The target is a Knr4/Smi1-like domain-containing protein from Pseudomonadota.

Target sequence: MINIPDYWLDFISKNNLSNKSFEIPDDFDLSGLGADFKVFARSEIDDETSNYYPGINVVKSGYIAVACCLCGSGDPYFINVNDGENGKLYRVYHDDNSIDIVVNNYKDILKFAEPEN

Starting nanobody, numbered sequentially along the chain: EVQVVESGGGLVQPGGSLRLSCAASGFTFTSGIKLIAWYRQAPGNQHERVAIIAKKGKTLYRDSVKGRFTISRDNAKNTGYLQMNSLKSEDTAVYYCATPKRGYSRNYEDRYYWGQGTQVTVSS

Computed backbone of the complex, before any changes:
Amino acid sequence: MINIPDYWLDFISKNNLSNKSFEIPDDFDLSGLGADFKVFARSEIDDETSNYYPGINVVKSGYIAVACCLCGSGDPYFINVNDGENGKLYRVYHDDNSIDIVVNNYKDILKFAEPEN
Amino acid sequence: EVQVVESGGGLVQPGGSLRLSCAASGFTFTSGIKLIAWYRQAPGNQHERVAIIAKKGKTLYRDSVKGRFTISRDNAKNTGYLQMNSLKSEDTAVYYCATPKRGYSRNYEDRYYWGQGTQVTVSS
């Protein structure tokens, strides 16, 4: 069981983000692969971080899995506890644990929420 | 119905080259498809990701193939390619083209539409 920072739990609760889908426009996705994801509920954060790659390999460096990939790369999205509140949203690649920044402030994802239909 | 079909496999000597193709139907590469991936599976092993190319051209490679393999795509022909140079015996596998379908699964194979595979054998 991992310690999920309160600022992330507050962010997803106050904005009702659990299971909500996002598509970051290509001009804003710094990773370059296309960022299309669904935000995890709390239980999924713990499970994906602790029980699956790349979470297992990067949790010691402060990375916590917060969203699943919808675009098919299979690589989940992370925050880093060492960034604190308003930190970056990352993508971590399961093959080699390499890391790309998606956006510089994870709260910016609110600009790109997909309709719930 | 979305389908991808691989071709171009075969038997080649170490140091040789092959070019694999991935022909898509039931969609276009410019609509809704963010990336094309190549996976491979040797007997007794799990699928491993070899290369990805994104819609805007970013590529990722497995470390063991960097500098030897080149992934590309031709959006007008709905075709992806994997150029494999300097082949080694450890590259022997069935190679699969995969393209994502929308949705999440804990089983990563369920996240993709898969082709039937094409055999690559590197042997003297």
């Amino acid at each position: 069981m991992i310690n999920i920072p309160d600022y992330w739990l507050d962010f997803i609760s106050k904005n009702n983000l659990s299971n909500k889908s996002f598509e970051i426009p290509d001009d804003f996705d710094l990773s370059g692969l296309g960022a299309d994801f669904k935000v995890f509920a709390r239980s999924e954060i713990d499970d994906e971080t602790s029980n699956y790659y790349p979470g297992i390999n990067v949790v010691k460096s402060g990375y916590i899995a917060v969203a699943c990939c919808l675009c098919g790369s299979g690589d989940p999205y992370f925050i880093n506890v060492n960034d604190g509140e308003n930190g970056k949203l990352y993508r971590v690649y399961h093959d080699d644990n390499s890391i790309d920044i998606v956006v510089n402030n994870y709260k910016d994802i609110l600009k790109f929420a997909e309709p719930e239909n | 119905e979305v389908q991808v079909v691989e071709s171009g496999g075969g038997l080649v000597q170490p140091g040789g080259s092959l070019r694999l193709s991935c022909a898509a139907s039931g969609f276009t590469f410019t609509s809704g498809i963010k990336l094309i991936a190549w996976y491979r599976q040797a007997p007794g092993n799990q699928h491993e990701r070899v290369a990805i190319i994104a819609k805007k051209g970013k590529t990722l490679y497995r470390d063991s193939v960097k500098g030897r393999f080149t992934i590309s795509r031709d959006n007008a022909k709905n075709t992806g390619y994997l150029q494999m140079n300097s082949l080694k015996s450890e590259d022997t596998a069935v190679y699969y083209c995969a393209t994502p379908k929308r949705g999440y699964s804990r089983n990563y194979e369920d996240r993709y539409y898969w082709g039937q595979g094409t055999q690559v054998t590197v042997s003297s």

All structures and outcomes here are computed predictions, and none has been checked by experiment.

What does A54G+Y108P do to the starting design, our first reference? Binder A54 in CDR2 rests against target L33, while binder Y108 in CDR3 has no lasting target contact.

Prediction: Computed binding is essentially unchanged, so the reference stays. G54 only grazes target G32 and L33, and P108 makes no steady contact. Some hydrogen bonds disappear elsewhere, perhaps offset by binder I52 meeting target L33.

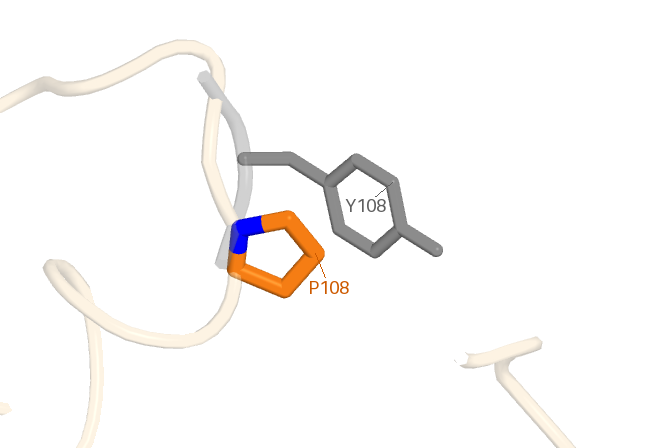
Y108P, with the old side chain gray and the new one orange; target residues, blue in other close-ups, are too distant to appear. These views use one predicted model apiece and draw its polar contacts as dashes; some don't hold up in repeat predictions, and the text doesn't count them.

How does L35F+R102Y fare? Binder L35 in CDR1 touches target S73, and binder R102 in CDR3 touches target L70 and forms salt bridges with target D36 and E114.

Prediction: Modelled affinity decreases. F35 adds contact with target G72, and Y102 keeps target L70 but loses both salt bridges. The missing charge is a plausible cause, though neither substitution is isolated.

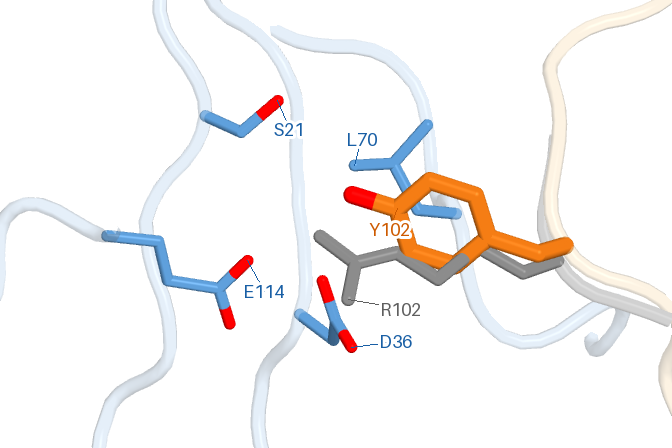
R102Y beside target S21, D36, L70 and E114.

What about A54S, which adds a hydroxyl to the side chain touching target L33?

Prediction: Modelled affinity increases, and this variant becomes the reference. S54 keeps that contact, and binder D63 no longer sits near the like-charged target D96. Less repulsion may help, but the local contacts do not explain the gain.

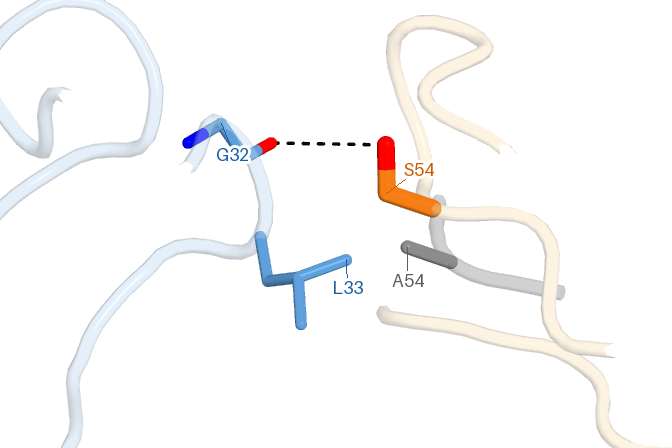
A54S beside target G32 and L33.

What follows from R106M in CDR3, where the arginine pairs with target D47 and E48 and leans on target Y52?

Prediction: A large loss of binding is predicted, and the binder can no longer be placed reliably. Methionine is long but neutral, suggesting that this acidic target helix needs arginine's charged tip.

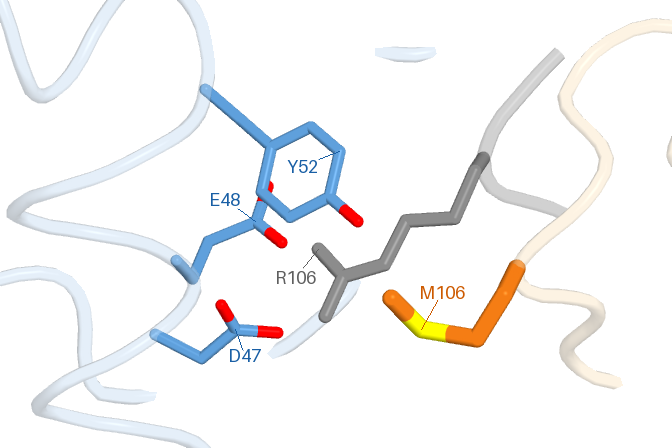
R106M with target D47, E48 and Y52.

How does S54G+L60I compare, given that these CDR2 residues touch target L33 and Y93, respectively?

Prediction: Computed binding is reduced. I60 still meets target Y93, and binder K55 and K56 gain interactions with target D26, but G54 hardly reaches the target. Losing the serine's packing may be the cost.

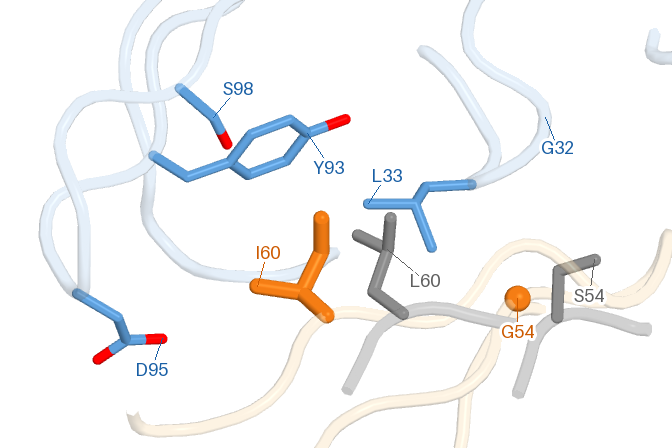
S54G+L60I near target G32, L33 and Y93.

What happens with G103V in CDR3, where the glycine shares a backbone hydrogen bond with target L70?

Prediction: Expected affinity is much lower. V103 barely reaches target C69 and L70, the hydrogen bond is gone, and contacts rearrange across the binder's loops. Valine branches close to the backbone, which may suit this loop poorly.

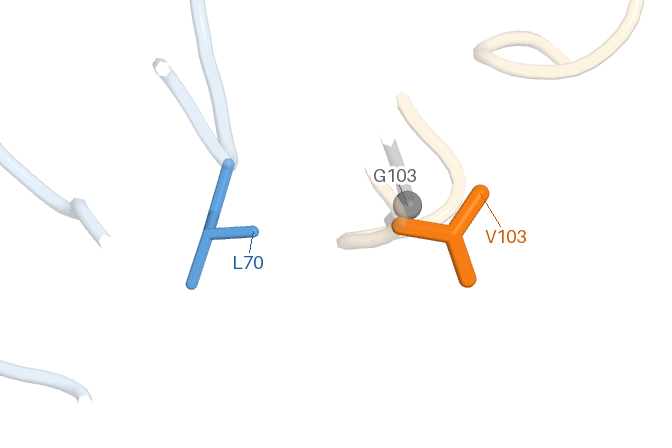
G103V beside target L70.

And K56P+G103R? Binder K56 in CDR2 forms salt bridges with target D26 and D27, while binder G103 bonds to the backbone of target L70.

Prediction: The pair is predicted to diminish binding sharply. P56 touches target D26 without either salt bridge. R103 makes little contact, although binder R102 takes over the backbone bond. Lost charge and proline's rigidity may both contribute.

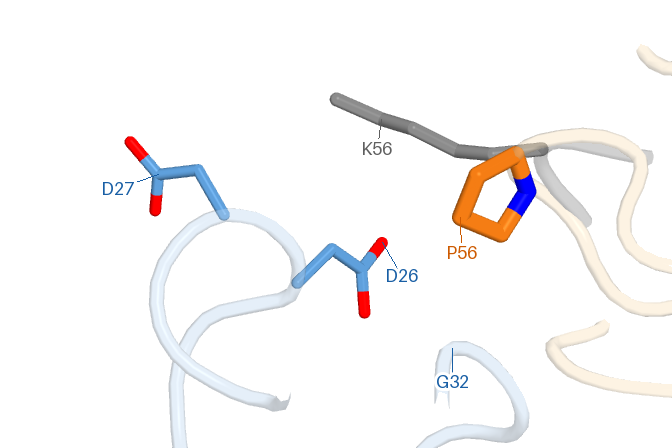
K56P near target D26, D27 and G32.

What is the effect of S54W+Y112S? Binder S54 touches target L33, and binder Y112 in CDR3 lies against target S73, hydrogen-bonding to its backbone.

Prediction: Modelled affinity decreases greatly. W54 reaches target L33 and Y93, S112 only brushes target G72, and the binder shifts. Tryptophan may crowd one site while serine leaves the other underfilled.

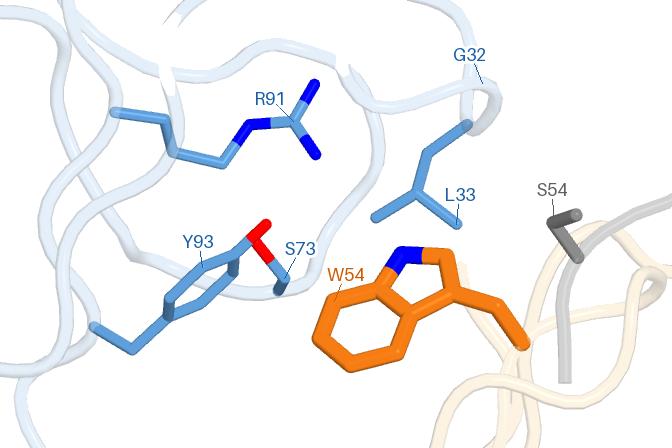
S54W among target G32, L33, S73, R91 and Y93.

Where does K55R+E109Y lead? Binder K55 in CDR2 just grazes target D26, and binder E109 in CDR3 has no steady target partner.

Prediction: Computed binding is strongly reduced. R55 gains a salt bridge with target D26, and Y109 still has no steady partner, so the contacts do not explain this result.

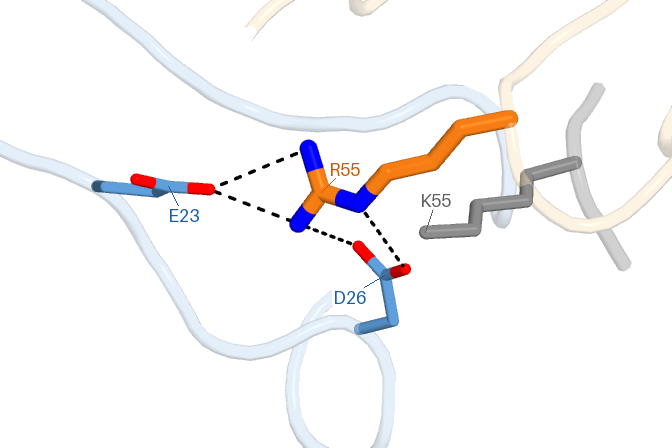
K55R beside target E23 and D26.

What does G103R+R111W do in CDR3? Binder G103 bonds to the backbone of target L70, and binder R111 both touches target G74 and hydrogen-bonds to its backbone.

Prediction: This variant is predicted to boost binding and becomes the reference. Both hydrogen bonds go, but W111 lies against target G74, and binder K34 in CDR1 gains contacts with target E23, I24 and D26. A flat ring may suit the exposed backbone of a glycine-rich loop, although neither substitution can be credited alone.

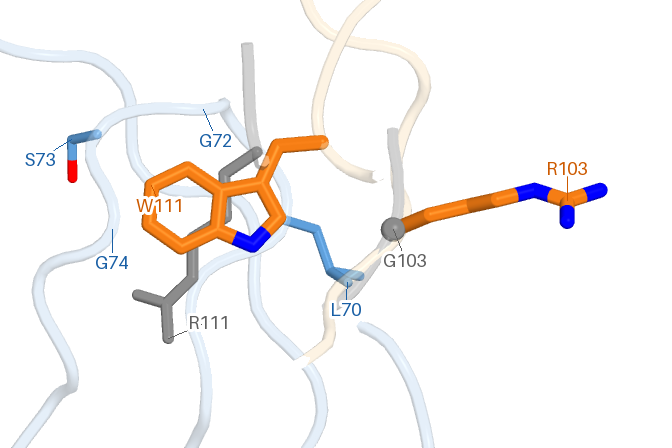
G103R+R111W with target L70, G72, S73 and G74.

How about K56R+R102S? Binder K56 now touches target D26 and pairs with target D27, while binder R102 pairs with target D36.

Prediction: Expected affinity is far lower. The binder adopts another pose, with R56 reaching target E23 and S102 making no steady contact. As with R102Y, removing the arginine may release an electrostatic anchor.

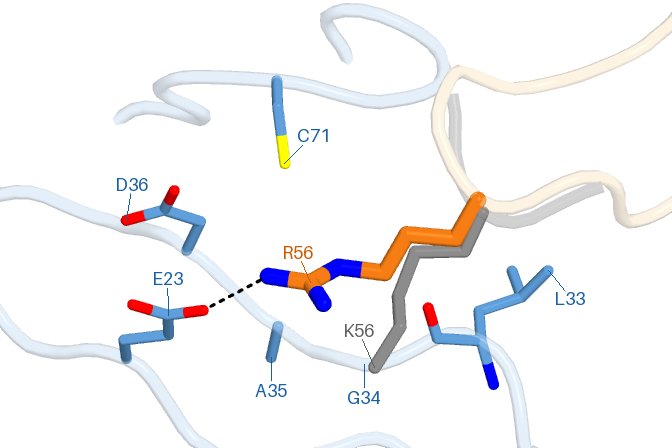
K56R near target E23, L33 and D36, with the reference binder overlaid on the variant's pose.

What comes of S54R+R106K? Binder S54 now hydrogen-bonds to the backbone of target G32 and touches target L33, while binder R106 holds target D47, E48 and Y52.

Prediction: The predicted loss is large, and no dependable pose emerges. Arginine may be too bulky at position 54, and lysine, though positive, may not reproduce the forked hydrogen bonding of R106.

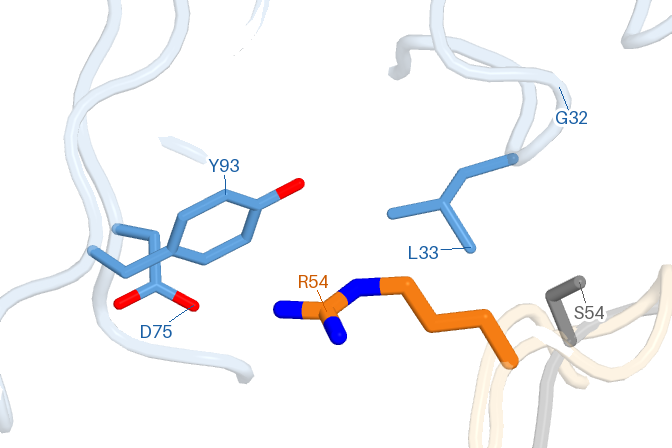
S54R with target G32, L33, D75 and Y93.

What does P100Y+R106E change? Binder P100 in CDR3 sits against target C71 and G72, and binder R106 pairs with target D47 and E48.

Prediction: Modelled binding falls steeply, again without a reliable placement. Glutamate would probably repel the target's acidic pair, and tyrosine may not fit the proline's space.

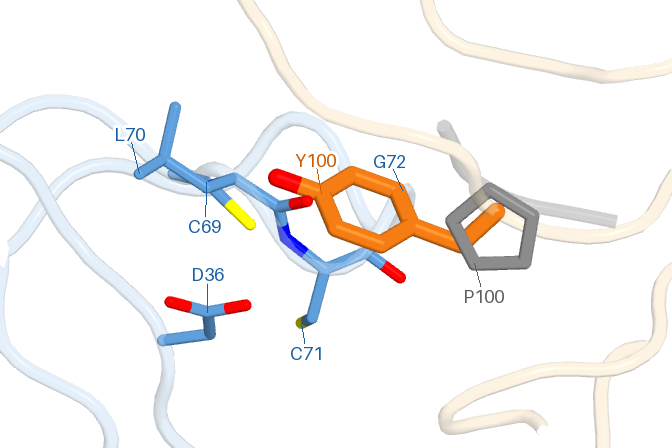
P100Y overlaid on the reference pose, near target D36, L70, C71 and G72.

How does K55R+L60I perform? Binder K55 scarcely reaches target D26, and binder L60 contacts target L33 and Y93.

Prediction: Computed affinity is higher, making this variant the reference. R55 forms salt bridges with target E23 and D26, while I60 keeps both hydrophobic partners. The new bridges plausibly help, but each substitution has also appeared in a losing pair, so context seems to matter.

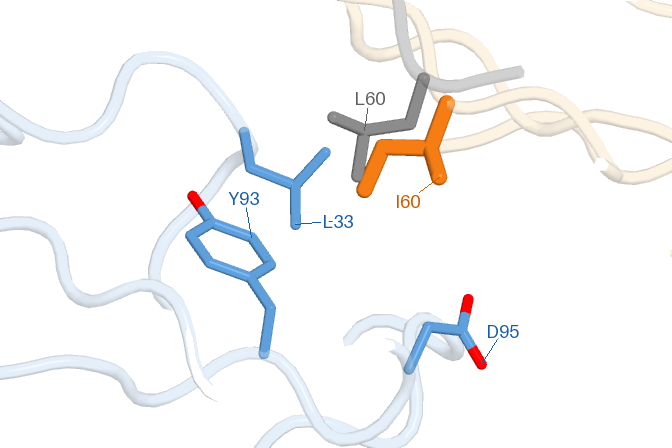
L60I beside target L33, Y93 and D95.

What if S54M alone replaces the serine that bonds to target G32 and touches target L33?

Prediction: Expected binding is greatly reduced. The binder sits differently, with M54 against target S73. Together with the tryptophan and arginine variants, this suggests there is room only for a small residue.

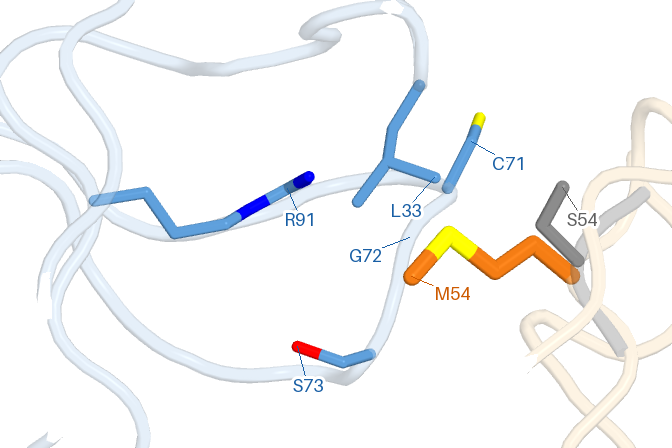
S54M near target L33, C71, G72 and S73, with the reference binder overlaid on the variant's pose.

What does R55W do where the arginine pairs with target E23 and D26?

Prediction: Modelled affinity decreases sharply. W55 only skims target D26, the pose shifts, and binder K34 also loses its bridge to that residue. This acidic patch appears to favor positive charge over aromatic bulk.

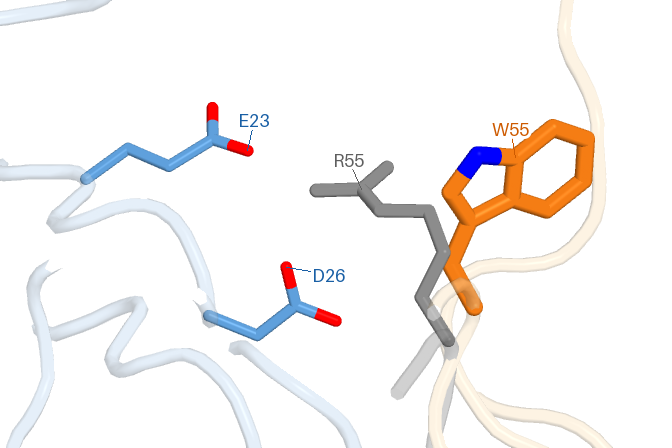
R55W beside target E23 and D26.

How does L35K+Y112I turn out? Binder L35 touches target C71 and S73, while binder Y112 rests on target G72 and bonds to its backbone.

Prediction: A large loss is predicted, with no trustworthy pose. Lysine may bury an unpaired charge, and isoleucine lacks tyrosine's ring and hydroxyl; either could be responsible.

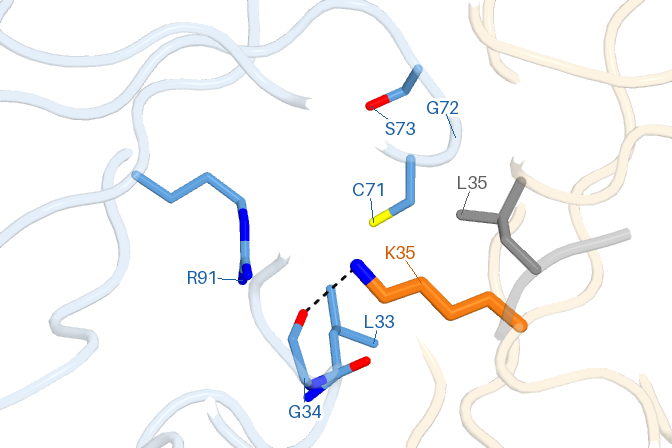
L35K among target L33, C71, G72, S73 and R91.

The best design overall carries A54S+K55R+L60I+G103R+R111W. Its predicted binding is much improved over the start, and its interface is modelled with confidence.

Final sequence: EVQVVESGGGLVQPGGSLRLSCAASGFTFTSGIKLIAWYRQAPGNQHERVAIISRKGKTIYRDSVKGRFTISRDNAKNTGYLQMNSLKSEDTAVYYCATPKRRYSRNYEDWYYWGQGTQVTVSS

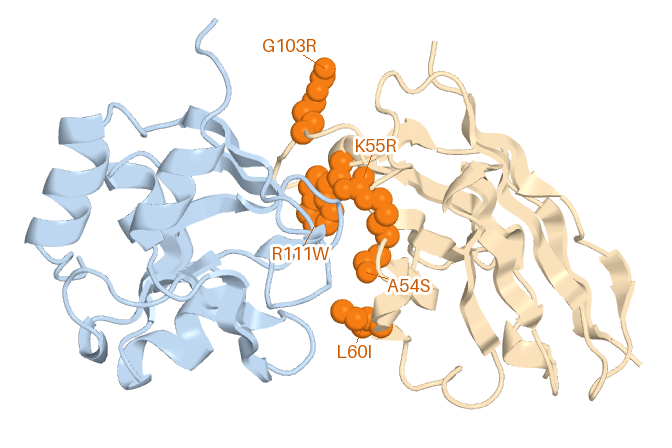
The final complex, with the target pale blue, the binder pale orange and the substituted side chains as orange spheres.

For this target, the predictions favor positive side chains facing its acidic patches: binder R106 at target D47 and E48, binder R102 at target D36 and E114, and binder K34 and R55 at target E23 and D26. Binder R49 and K58 add bridges to target D95 and D100, respectively, though like K34 they are never varied.

Around target G32, L33 and Y93, the favored arrangement is a small hydrogen-bonding serine at binder position 54 and an aliphatic residue at 60. The target loop from C71 to G74 is covered by nonpolar and aromatic side chains, here binder L35, P100, W111 and Y112.

The predictions argue against bulk at binder position 54, valine at 103, and removing the positive charge at 55, 106 or, less certainly, 102. They also favor judging substitutions in context, since an added salt bridge can accompany either a gain or a loss.